Student: The target is a Sphingomonas protein containing a BetI-type transcriptional repressor C-terminal domain. Its helical site mixes nonpolar side chains with arginines. How does a minibinder cover greasy surface while accommodating those charges?

Target sequence: MPLVSIEITTVAIRCWRLARDAGAPVQRRLYDALARFEAGVLAPVFDALLGACEAALGRRIEAGTSIARSADERLVLAMLDGSQAARGSVGCDAGTASVLDGAIRSTRIMLSLATART

Starting binder, 64 residues: MTDEELKKKVKKLIRNNRFQFLKLVYPDWTDEEIDEELDEGDEELQEIEDNWDEYKEVVKDVLS

Tutor: The binder approaches with helices 1 and 3. Every structure here is predicted, and every binding outcome is inferred from those structures, never measured. Each variant is compared with the parent, the best design so far.

Student: What comes of binder Asn17 to Phe with Val62 to Ile?

Tutor: The variant is predicted to bind better and becomes the parent. In helix 1, Asn17 hydrogen-bonds to the backbone of target Val41 and Val45; Phe17 instead packs against Pro44 and Val45, still touching Met110. In helix 3, Ile62 keeps target Arg108, adds Arg105 and Ile109, and shifts its backbone hydrogen bond from Arg108 to Arg105. Greater nonpolar burial may help at either position.

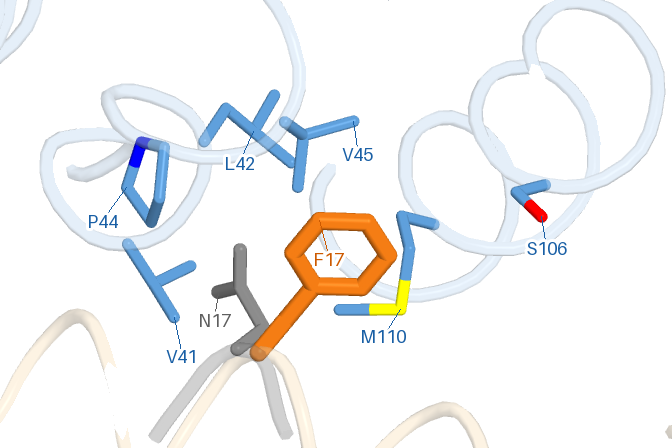
Asn17 to Phe, old side chain gray and new orange, with target residues including Pro44, Val45 and Met110 in blue. Each close-up shows one of several predicted models, with close polar atoms joined by dashes; a bond that most other predictions lack is treated as absent in the text.

Student: And binder Leu13 to Ser with Leu24 to Trp?

Tutor: The calculation strongly disfavors them. In the parent, Leu13 touches target Ser106 and Ile109, while Leu24 meets target Gln27, Arg28 and Tyr31. The variant has no reliable placement, so contacts cannot apportion blame.

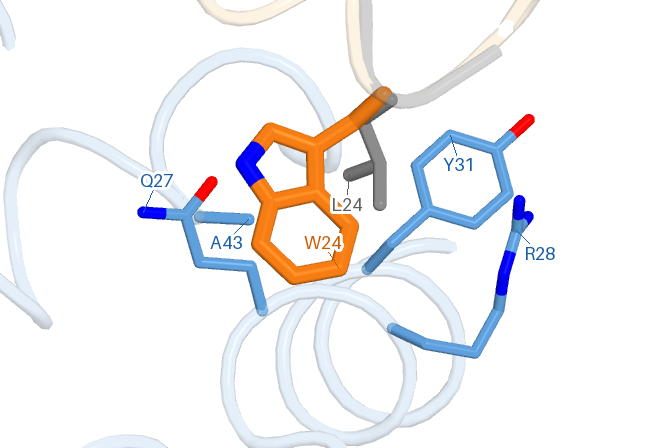
Leu24 to Trp, overlaid on the parent's pose, near target Gln27, Arg28 and Tyr31.

Student: What about binder Leu13 to Phe with Phe17 to Tyr?

Tutor: This is a far poorer predicted binder, with no dependable docking. A ring at 13 might crowd target Ile109, or the new hydroxyl at 17 might be buried without a partner.

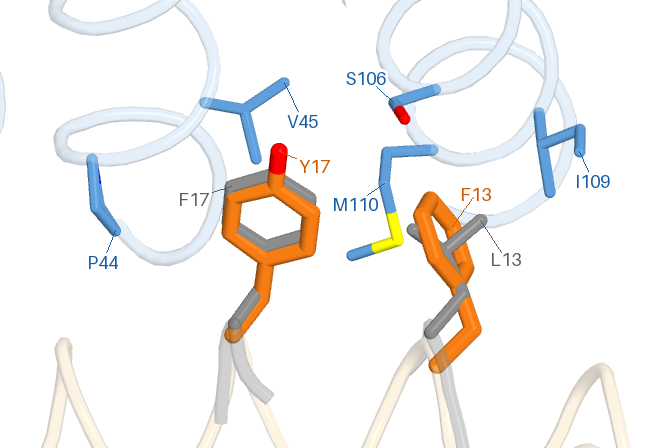
Phe17 to Tyr and Leu13 to Phe beside target Pro44, Val45, Ile109 and Met110.

Student: Binder Phe17 to Lys, together with Ile48 to Val?

Tutor: The predicted effect is strongly negative, and the pose is uncertain. Lysine would bring charge to a nonpolar patch, while valine could shorten the reach from position 48 to target Leu113.

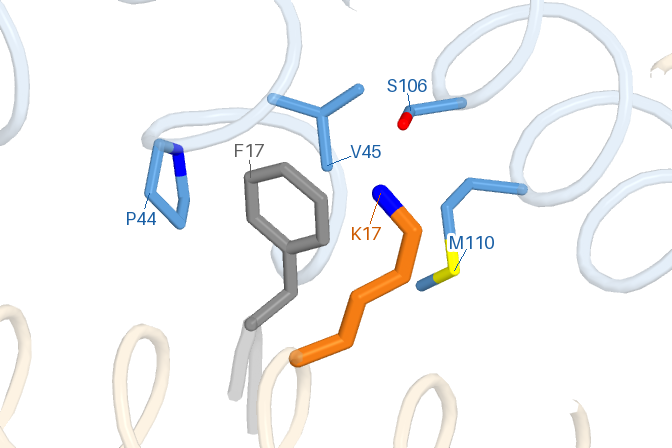
Phe17 to Lys, overlaid on the parent's pose, near target Pro44, Val45 and Met110.

Student: How does binder Leu24 to Pro fare?

Tutor: It is predicted to be very harmful, leaving no credible complex. Leu24 supplies both packing and a backbone hydrogen bond to target Arg28. Proline probably distorts helix 1 and compromises both.

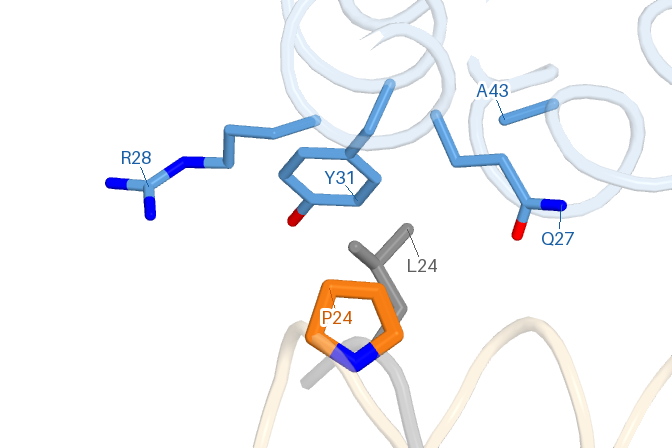
Leu24 to Pro beside target Gln27, Arg28 and Tyr31.

Student: In binder helix 3, what of Tyr55 to Gln with Leu63 to Gly?

Tutor: That variant is predicted to bind far worse and cannot be placed reliably. Tyr55 rests on target Leu113, and Leu63 on target Arg105 and Ile109. Both substitutions remove nonpolar surface, and glycine may also loosen the helix.

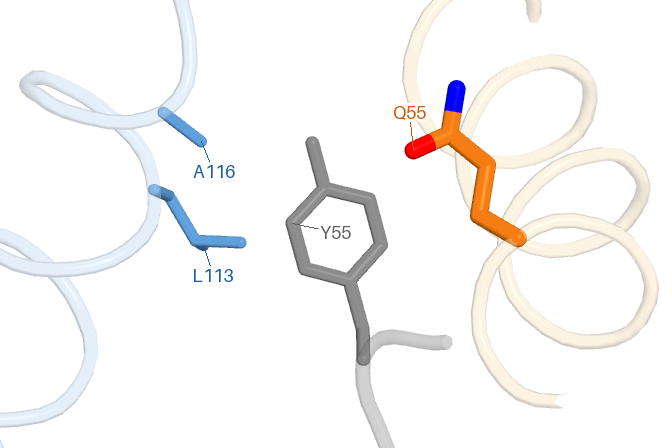
Tyr55 to Gln, overlaid on the parent's pose, near target Leu113 and Ala116.

Student: And binder Gln20 to Phe?

Tutor: The calculation disfavors it. Either side chain touches target Pro44, and binder Leu13 even gains target Met110, so the contacts do not explain the loss.

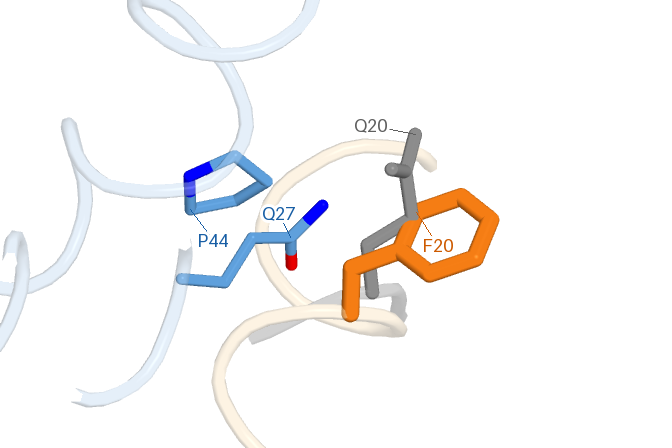
Gln20 to Phe beside target Gln27 and Pro44.

Student: What happens with binder Phe21 to Val and Leu24 to Trp?

Tutor: Together they are predicted to be harmless, but no improvement, so the parent stays. Val21 keeps target Tyr31 and trades Gly40 and Val41 for Pro44. Trp24 retains leucine's packing partners without the backbone hydrogen bond. Its tolerance here suggests that Ser13 is the main problem in the earlier pairing.

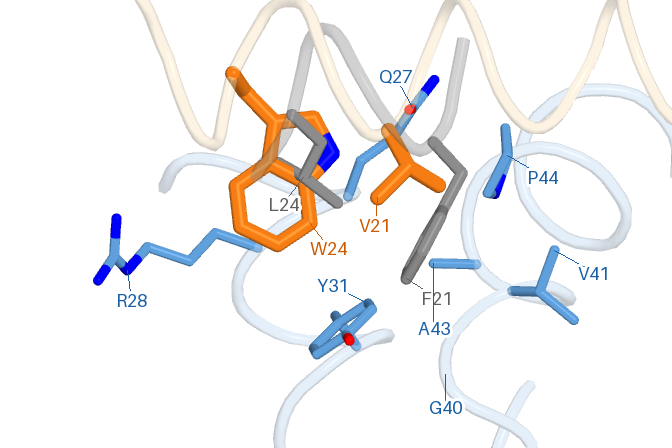
Leu24 to Trp and Phe21 to Val near target Arg28, Tyr31, Val41 and Pro44.

Student: Binder Leu13 to Lys, alone?

Tutor: The predicted effect is sharply negative, with no trustworthy pose. Leucine's place against target Ser106 and Ile109 probably offers too little water for a charged amine.

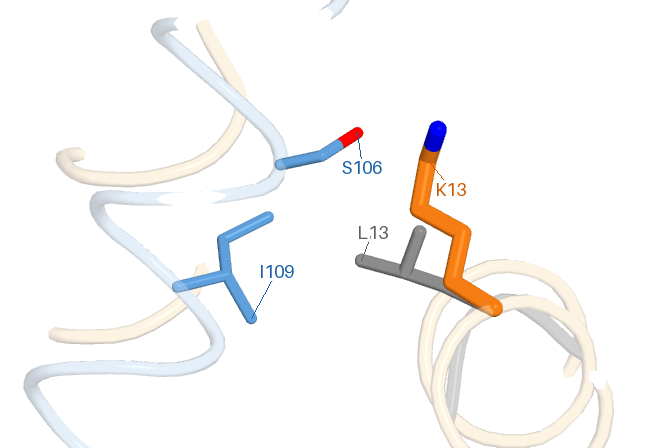
Leu13 to Lys, overlaid on the parent's pose, near target Ser106 and Ile109.

Student: What does binder Phe17 to Leu do?

Tutor: It gives a much poorer predicted binder, whose placement is unresolved. Leucine is nonpolar too, so target Pro44, Val45 and Met110 seem to need the ring's size or flat shape.

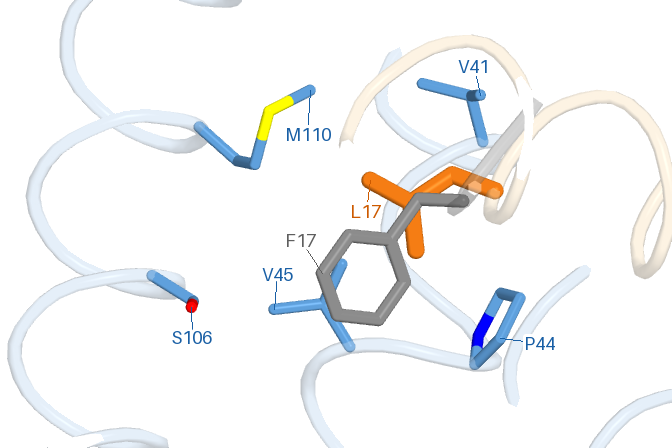
Phe17 to Leu beside target Pro44, Val45 and Met110.

Student: And binder Phe17 to Ile with Leu24 to Lys?

Tutor: They are heavily disfavored by the calculation, again without a reliable pose. Losing the ring may be enough, though Lys24 could also repel target Arg28.

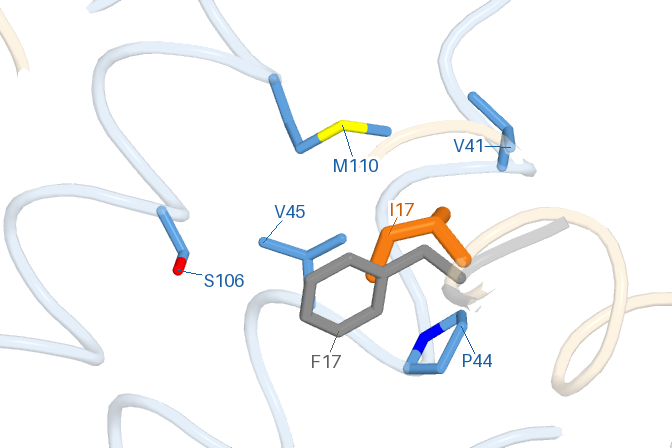
Phe17 to Ile, overlaid on the parent's pose, near target Pro44, Val45 and Met110.

Student: How about binder Glu47 to Asp with Leu63 to Arg?

Tutor: The pair is predicted to be harmful. Glu47 touches target Arg117, and Leu63 touches target Arg105 and Ile109; neither replacement holds a lasting contact. Aspartate may be too short, and arginine may be repelled by the target's own.

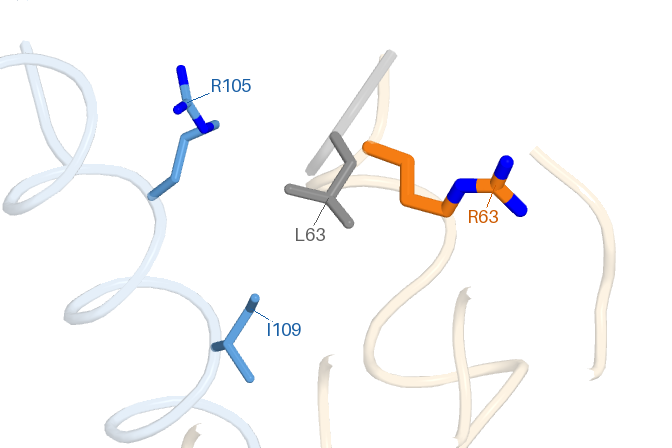
Leu63 to Arg beside target Arg105 and Ile109.

Student: What about binder Phe21 to Leu with Glu44 to Met?

Tutor: This variant is predicted to bind far better and becomes the parent. Leu21 keeps target Tyr31 and Val41 but loses Gly40. In helix 3, position 44 gives up a salt bridge with target Arg117 to pack against Val41 and Leu113, while binder Glu43 takes over that bridge. Flexible methionine plausibly fills nonpolar space between the target's helices.

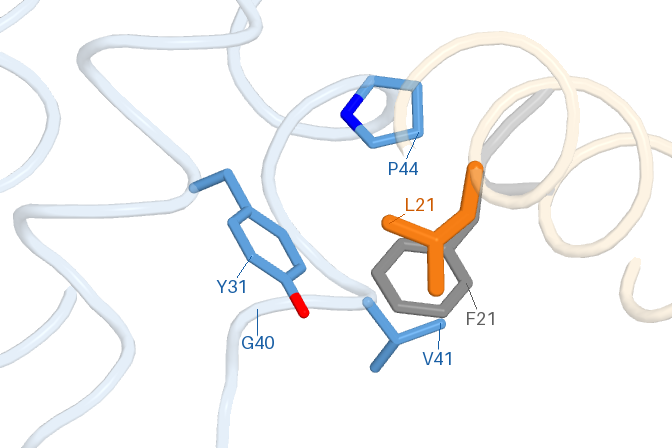
Phe21 to Leu beside target Tyr31, Gly40 and Val41.

Student: And binder Leu21 back to Phe?

Tutor: The calculation favors it, making this the parent. The ring regains target Gly40, and binder Leu13 and Ile14 pick up target Met110. This design differs from the first variant only by Met44, so the preceding gain can be credited to methionine.

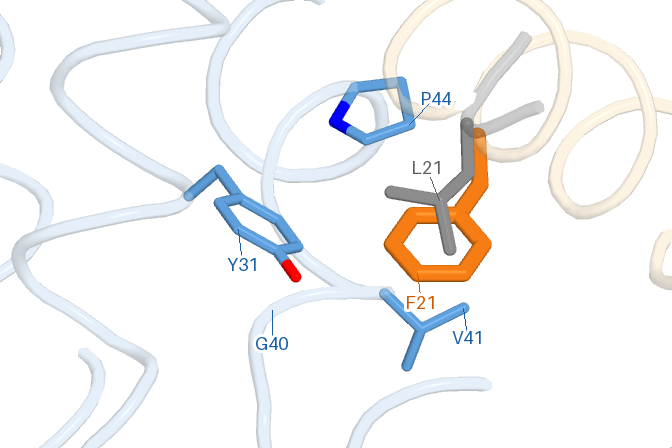
Leu21 to Phe beside target Tyr31, Gly40 and Val41.

Student: What follows from binder Ile62 to Gln with Ser64 to Asp?

Tutor: The predicted effect is strongly negative. Gln62 still meets target Arg108 and Ile109, but both positions lose backbone hydrogen bonds to target Arg105, which the terminal Asp64 only grazes. The binder's end seems to lose its anchoring, despite the complementary charge.

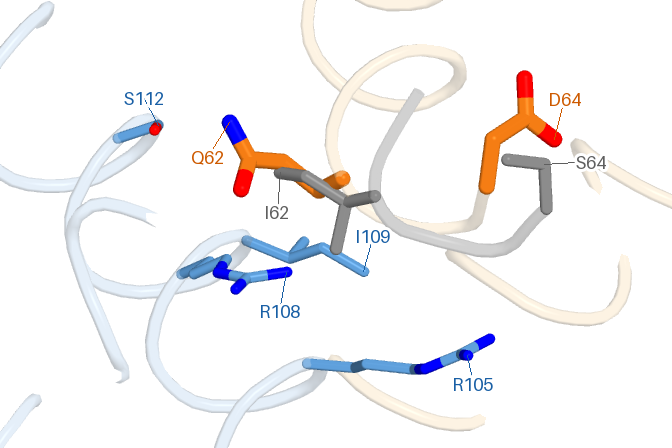
Ile62 to Gln and Ser64 to Asp near target Arg105, Arg108 and Ile109.

Student: Binder Leu13 to Tyr?

Tutor: That is a poorer predicted binder. Leucine nestles against target Ser106, Ile109 and Met110, whereas tyrosine merely brushes the first two. Its rigid ring probably fits less well.

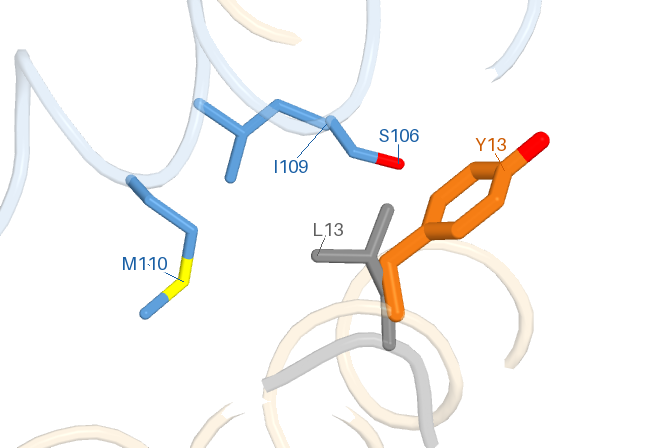
Leu13 to Tyr beside target Ser106, Ile109 and Met110.

Student: And binder Leu24 to Tyr with Ile62 to Val?

Tutor: The variant is predicted to bind much worse. Tyr24 leaves target Arg28 and Tyr31, packing against Pro25 and Gln27 and hydrogen-bonding to the backbone of Val26 and Gln27. Binder Phe21 loses target Gly40 and Val41, suggesting that helix 1 shifts, and Val62 loses target Arg105. Either substitution could be responsible.

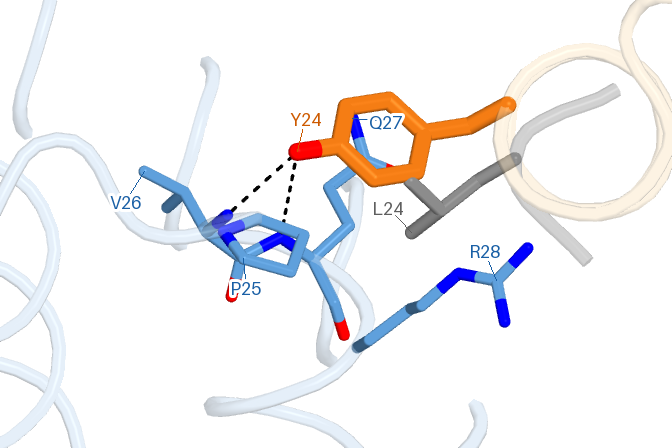
Leu24 to Tyr, with the parent overlaid on the new pose, near target Pro25, Val26, Gln27 and Arg28.

Student: What of binder Ile14 to Asn?

Tutor: It is predicted to be very harmful, and no convincing pose emerges. Ile14 lies against target Met110 and Leu113, where an amide would probably shed water without gaining good hydrogen bonds.

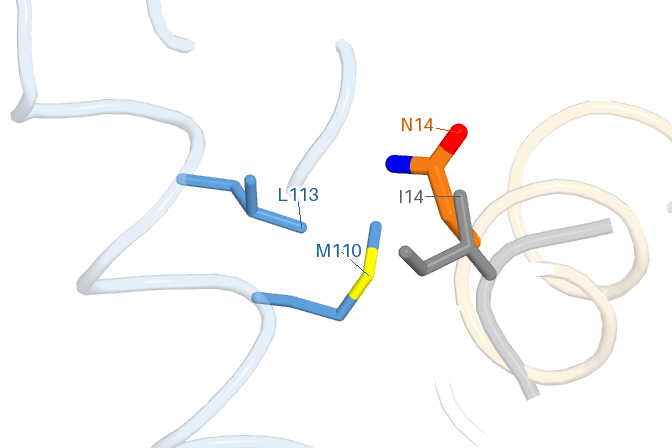
Ile14 to Asn, overlaid on the parent's pose, near target Met110 and Leu113.

Student: Which design comes out best overall?

Tutor: The one carrying Asn17 to Phe, Glu44 to Met and Val62 to Ile. It has a confidently modelled interface and is predicted to bind far better than the start.

Its sequence: MTDEELKKKVKKLIRNFRFQFLKLVYPDWTDEEIDEELDEGDEMLQEIEDNWDEYKEVVKDILS

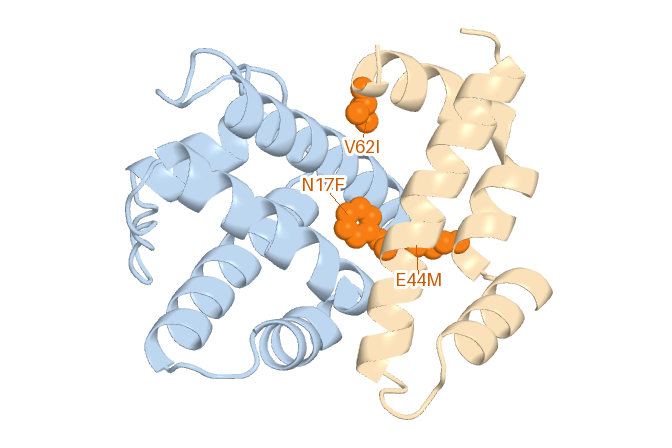
The whole final complex, target pale blue and binder pale orange, with side chains that differ from the start as orange spheres.

Student: So what does this target want from a binder?

Tutor: The predictions favor a closely fitted nonpolar core. On binder helix 1, that means Phe17 against target Pro44, Val45 and Met110, with aliphatic Leu13 and Ile14 covering target Ile109, Met110 and Leu113. Binder Phe21 and Leu24 extend the cover to target Tyr31, although valine and tryptophan together are tolerated there.

On helix 3, they favor Met44 reaching target Val41, Met110, Leu113 and Ala114, with nonpolar Ile62 and Leu63 against target Ile109. Polar contacts finish the edge: binder Asp61 pairs with target Arg108, and binder Ile62 and Ser64 make backbone hydrogen bonds to target Arg105.

They disfavor polar or charged side chains at binder positions 13 and 14, even leucine in place of Phe17, phenylalanine at 20, proline at 24, and variants that strip contacts from the end of helix 3. Nonpolar surface appears to help only where its shape fits.